# Substitutions in a minibinder against a bAvd-like protein

The target was a bAvd-like domain-containing protein from Alphaproteobacteria.

Target sequence: MIVRDDNSATEALAIVEKYEAFVTYLYPILQNSPRKHGVLRDTVLAQMFTPIGGLYHAAKSRQISRLFAIDAEFATLRALLRFLARGEIKILTPHQHVTALALLAQPGGMLNAWQKKLAASGTNRVPHAAGVRKGEAGQ

Starting binder: KIDEEEYLDRLEAILDAYYNGEYGIGTPEGFDAFLDDLMDLFEFLDPKYADDFTREEFDKVFQ

Folding the sequences together gives this model.
Amino acid sequence: MIVRDDNSATEALAIVEKYEAFVTYLYPILQNSPRKHGVLRDTVLAQMFTPIGGLYHAAKSRQISRLFAIDAEFATLRALLRFLARGEIKILTPHQHVTALALLAQPGGMLNAWQKKLAASGTNRVPHAAGVRKGEAGQ
Amino acid sequence: KIDEEEYLDRLEAILDAYYNGEYGIGTPEGFDAFLDDLMDLFEFLDPKYADDFTREEFDKVFQ
């Protein structure tokens, strides 16, 4: 039993809470989109829900690589939002596009801060200068 | 008012600045400054869009 696993779960749950605001905003807009955009709608919906599972996995594993994967998923969502806002598509108005970007930016910033915190604490002190390659056995 | 290409260029610059930590990423103060810049930019896009997106309406989404 480890209290530190609970602390990682607390960080991830805070991000999920903010991310759910983004989902709550975007979901009805997608569901009300024209039927002709069904493949696009389903694609964005799938991408929209994927980060939730990733955040829970990151909380349980505490692996920074899972945070990098979620960051990439958020970048994918930003690209999809831009596509939804294109004049030919018009699923998002310009105001809805900016609102969605801002709603995603809050959990995105929290994720970035968590990544930096783990990166700063996650490496041992000994750089390669103390390596045992040819003649570098000392500290 | 600015054209759509300039708007998108400035939007990308604000997003880049935010995710590169220039606003103090992960802080409430940094996020507020980012929002202020977004809303200032949006007002330049078109007055029609400014009526649809106010700081007051946006803040309700975060309550």

All structures and binding changes described here were computed, not measured.

## Round 1: L15M and Y49N

In the binder, Leu15 on helix 1 lay against target Leu101, while loop residue Tyr49 had no steady partner. The variant ranked level with the starting design, which remained the incumbent. Met15 still touched Leu101 and Asn49 made no lasting contact, suggesting that one hydrophobic side chain had simply replaced another.

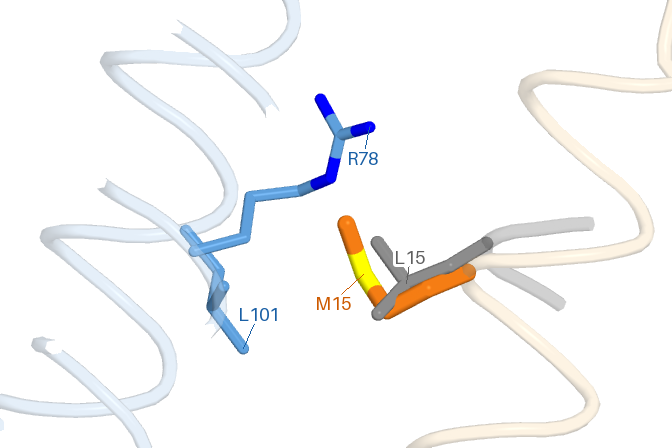
L15M beside target Arg78 and Leu101, with the old side chain gray, the new one orange and target residues blue. Throughout, dashed lines are the polar contacts of just the one model drawn; some don't hold up in repeat predictions, and the text doesn't count them.

## Round 2: Y18M and F62W

Tyr18, on helix 1, touched target Ala105 and Gly109 and hydrogen-bonded to the Ala105 backbone. Phe62, on helix 3, covered target Ala102 and Leu103. Computed binding went down. Met18 kept only the packing against Ala105, and Trp62 shifted to target Gln106, so either substitution could have been responsible.

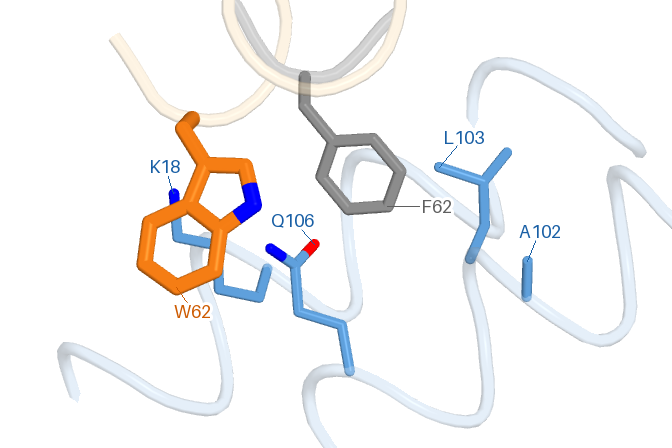
F62W with target Lys18, Ala102, Leu103 and Gln106.

## Round 3: Y7H and Y49M

Tyr7, on helix 1, grazed target Val98, and Tyr49 had no stable contact. This pair ranked lower than the incumbent. His7 made no steady contact, while Met49 reached target His95 and helix 3 added packing. These contacts did not readily explain the decline.

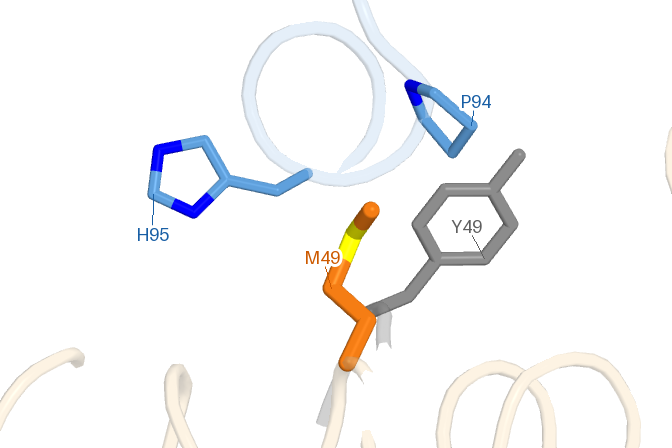
Y49M near target Pro94 and His95.

## Round 4: Y18L and D52L

Leucine replaced both Tyr18, which rested on target Ala105 and Gly109, and Asp52, a loop residue without a regular partner. Predicted binding fell sharply, and the binder could not be placed reliably on the target. Losing the tyrosine was a plausible cause, though the pair did not isolate it.

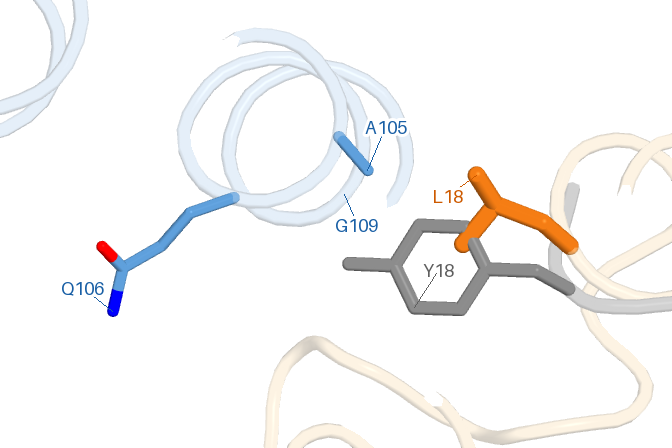
Y18L overlaid on the earlier design's pose, with target Ala105, Gln106 and Gly109.

## Round 5: Y18I

Tyr18 alone changed, giving up the ring and hydroxyl that met target Ala105. The variant ranked far lower, with no dependable binding arrangement. A short, branched side chain probably could not reproduce the ring's reach and flat fit over the target's small Ala105 and Gly109.

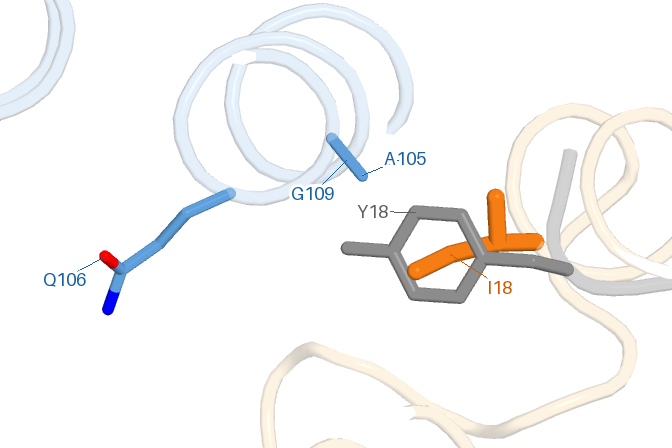
Y18I with target Ala105, Gln106 and Gly109.

## Round 6: L15D and N20D

On helix 1, Leu15 touched target Leu101, whereas Asn20 had no steady contact. Computed binding went up greatly, and the design carrying both substitutions became the incumbent.

Asp15 retained the Leu101 contact and formed a salt bridge with target Arg78, as did binder Asp16. Asp20 found no partner. Pairing acids with the positive arginine likely outweighed the hydrogen bonds lost by binder Tyr18 and Tyr19, although a contribution from N20D could not be excluded.

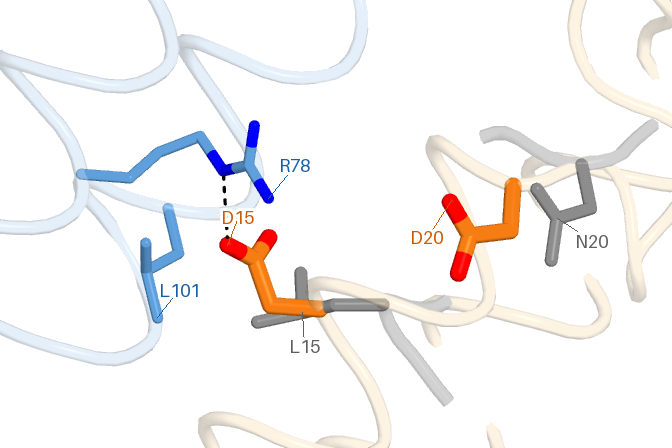
L15D and N20D with target Arg78 and Leu101.

## Round 7: Y18I and V61M

In the new incumbent, Tyr18 rested on target Ala105, and Val61 on helix 3 touched target Thr99 and Leu103. The variant dropped far down the ranking and had no trustworthy placement. Y18I alone had done the same earlier, making it the likelier cause.

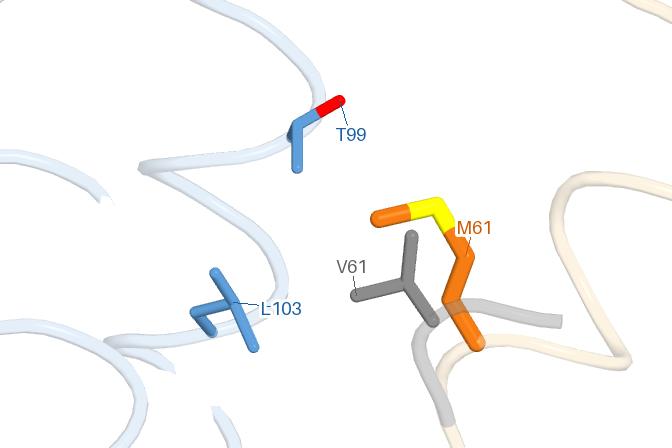
V61M beside target Thr99 and Leu103.

## Round 8: Y7S and F53R

Tyr7 brushed target Pro94 and Val98, while loop residue Phe53 leaned on target His95. A large fall in computed binding followed. The binder sat differently, with Ser7 against Val98 and Arg53 just reaching target Lys18. Removing the two aromatic rings may have loosened this end of the interface.

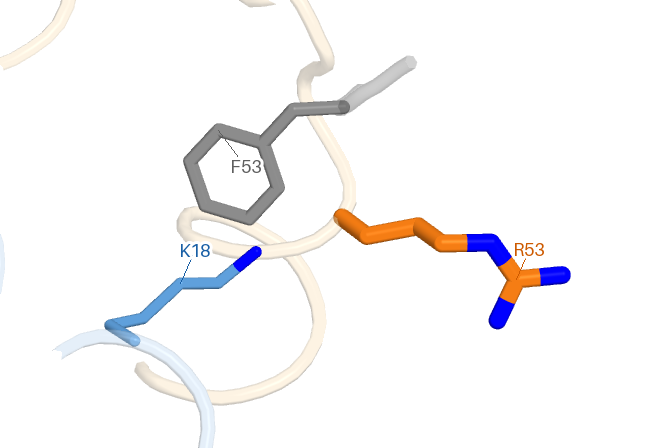
F53R near target Lys18, with the old binder overlaid on the new pose.

## Round 9: Y19A and F62I

Tyr19, on helix 1, lay along target Arg78, and Phe62 spanned target Ala102, Leu103 and Gln106. The design ranked lower. Ala19 left Arg78, although its backbone hydrogen-bonded to target Asn112, and Ile62 missed Gln106. Binder Asp15 and Val61 also lost packing, so the smaller side chains probably gave a looser overall fit.

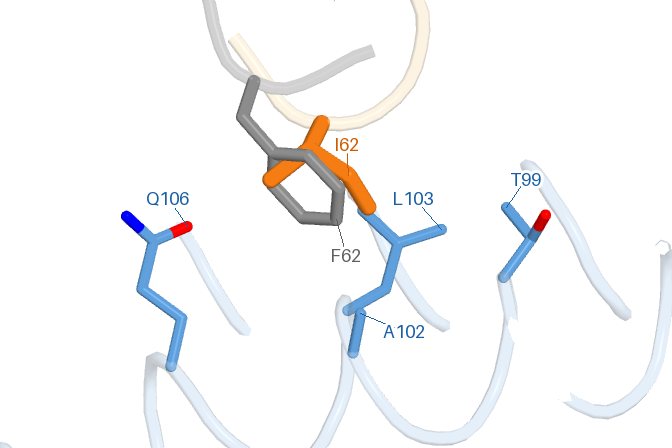
F62I with target Thr99, Ala102, Leu103 and Gln106.

## Round 10: D51P and F62Y

Loop residue Asp51 hydrogen-bonded to target His95, while Phe62 covered the target patch around Leu103. Predicted binding went down. Pro51 lost His95, and Tyr62 touched only target Ala102. The missing hydrogen bond, a stiffer loop or a hydroxyl on a largely nonpolar patch could each have contributed.

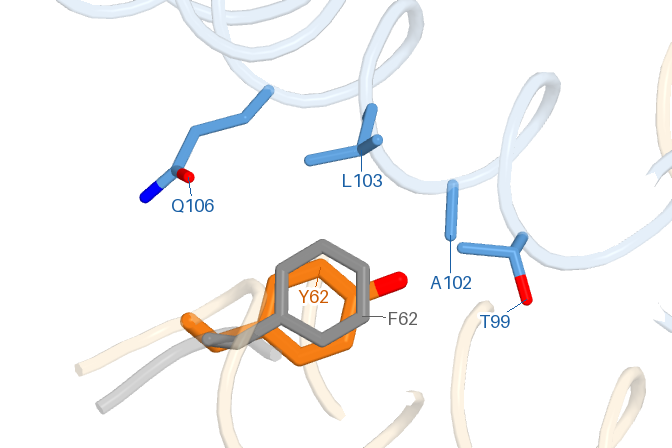
F62Y with target Thr99, Ala102, Leu103 and Gln106.

## Round 11: D15Y

Asp15 touched target Leu101 and formed a salt bridge with target Arg78. With tyrosine there, the design ranked far lower. Tyr15 hydrogen-bonded to Arg78 and extended its packing to target Ala105, but the salt bridges from binder positions 15 and 16 both disappeared. Charge apparently mattered more here than added surface.

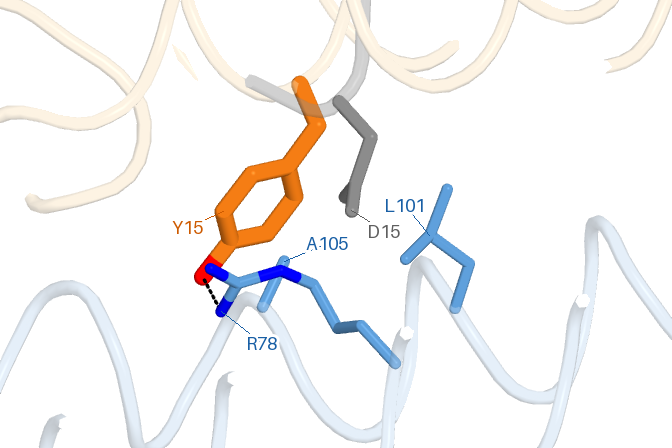
D15Y among target Arg78, Leu101 and Ala105.

## Round 12: Y18L and Y19D

The binder's adjacent Tyr18 and Tyr19 met target Ala105 and Arg78, respectively. Computed binding went down steeply. Leu18 moved onto Arg78 and Asp19 formed a salt bridge with it, but binder Asp16 and Glu12 lost their bridges to target Arg78 and Arg82. The new charge pair seemingly could not repay the lost rings and disturbed network.

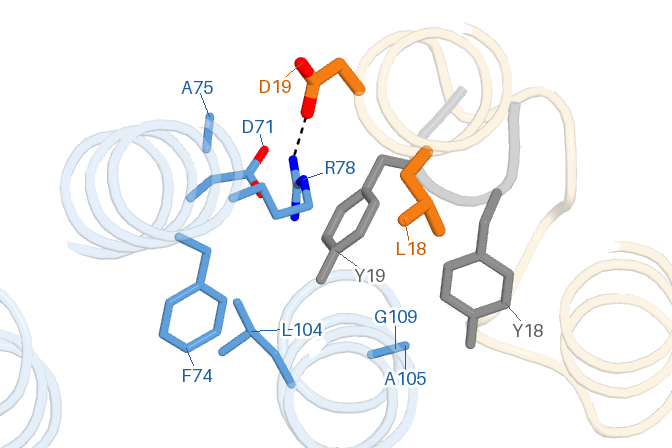
Y18L and Y19D with target residues including Arg78, Ala105 and Gly109.

## Round 13: L35R

Leu35, on helix 2, made only glancing contact with target Ala102. The variant ranked higher and became the incumbent, carrying L35R forward. Arg35 had no steady target partner, but binder Phe31 gained packing against Ala102. The benefit may have been indirect, since the arginine's own contacts did not explain it.

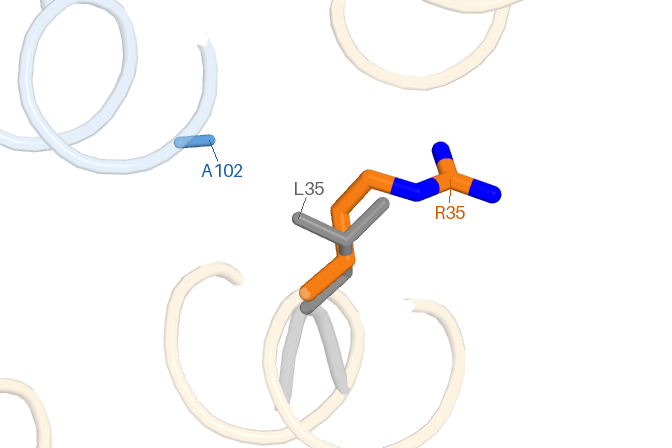
L35R near target Ala102.

## Round 14: E12W

Glu12, on helix 1, formed a salt bridge with target Arg82. Computed binding was essentially unchanged, so the incumbent stayed. Trp12 lay against target Ala79 and Arg82, perhaps offsetting the loss of both that bridge and the one between binder Asp16 and target Arg78.

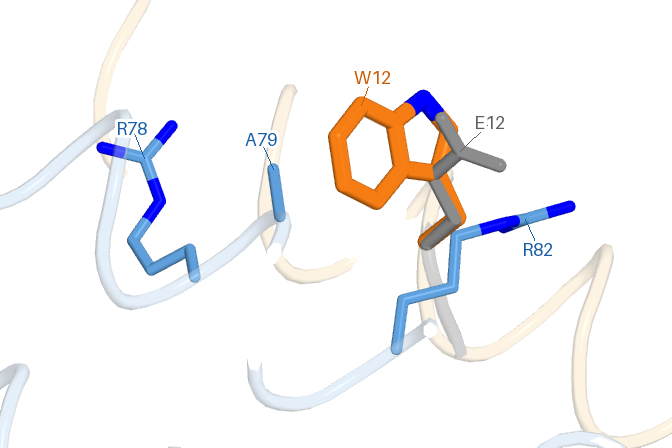
E12W with target Arg78, Ala79 and Arg82.

## Round 15: L8V

Leu8, on helix 1, sat against target Arg82. The variant roughly tied with the incumbent and was not kept. Val8 instead touched target Arg86 and His97, and binder Asp9 gained a salt bridge to Arg86, in what appeared to be an even trade.

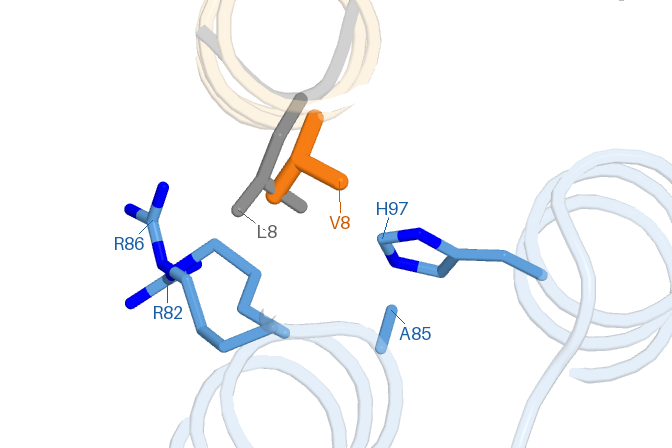
L8V with target Arg82, Ala85, Arg86 and His97.

## Round 16: I25P

Loop residue Ile25 contacted target Gly109 and Asn112. The ranking hardly moved, and the incumbent stood. Pro25 kept only Asn112, and binder Phe62 lost target Gln106, suggesting that the lost contacts counted for little.

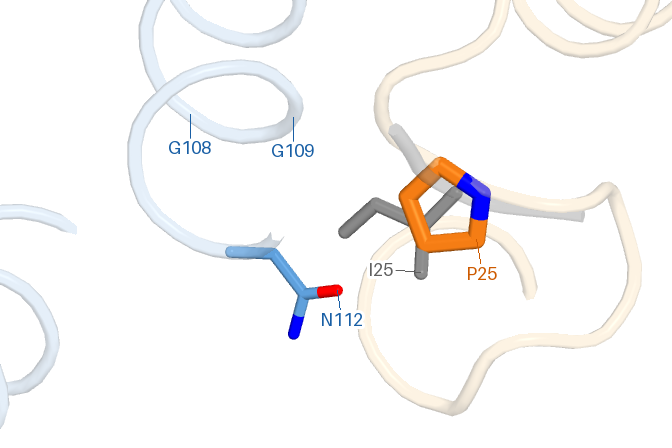
I25P beside target Gly108, Gly109 and Asn112.

## The design with L15D, N20D and L35R

The best design came from round 13 and ranked far higher than the start, with a confidently predicted interface.

Its sequence: KIDEEEYLDRLEAIDDAYYDGEYGIGTPEGFDAFRDDLMDLFEFLDPKYADDFTREEFDKVFQ

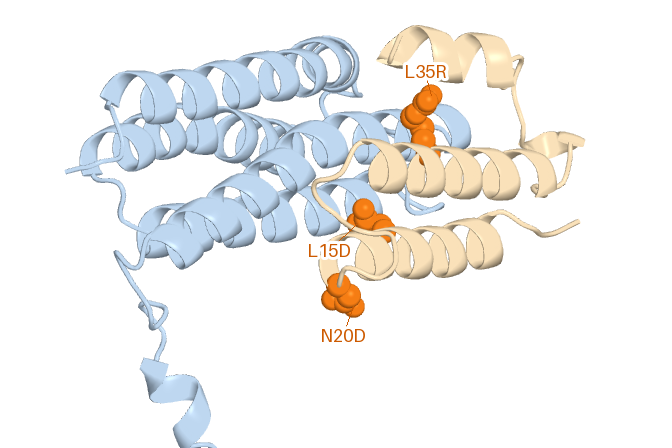
The whole final complex, with the target pale blue, the binder pale orange and the side chains changed by L15D, N20D and L35R as orange spheres.

## What the predictions favored

The predictions favored acids on helix 1 facing target Arg78, especially Asp15 supported by Asp16. Beside them, the target helix running from Pro94 to Gly109 called for aromatic and hydrophobic partners. Binder Tyr18, Phe31 and Phe34 covered target Ala105, while binder Leu11, Leu38, Phe58, Val61 and Phe62 shared the target strip of Val98, Leu101, Ala102 and Leu103. Arginine was preferred over leucine at binder position 35, and positions 8, 12 and 25 tolerated the substitutions tried.

The clearest things to avoid in the binder were trading Asp15 for a bulky neutral residue and replacing Tyr18 with an aliphatic one. Paired substitutions also argued, less firmly, for keeping Tyr7, Tyr19 and Phe62, along with Asp51 and Phe53 against target His95.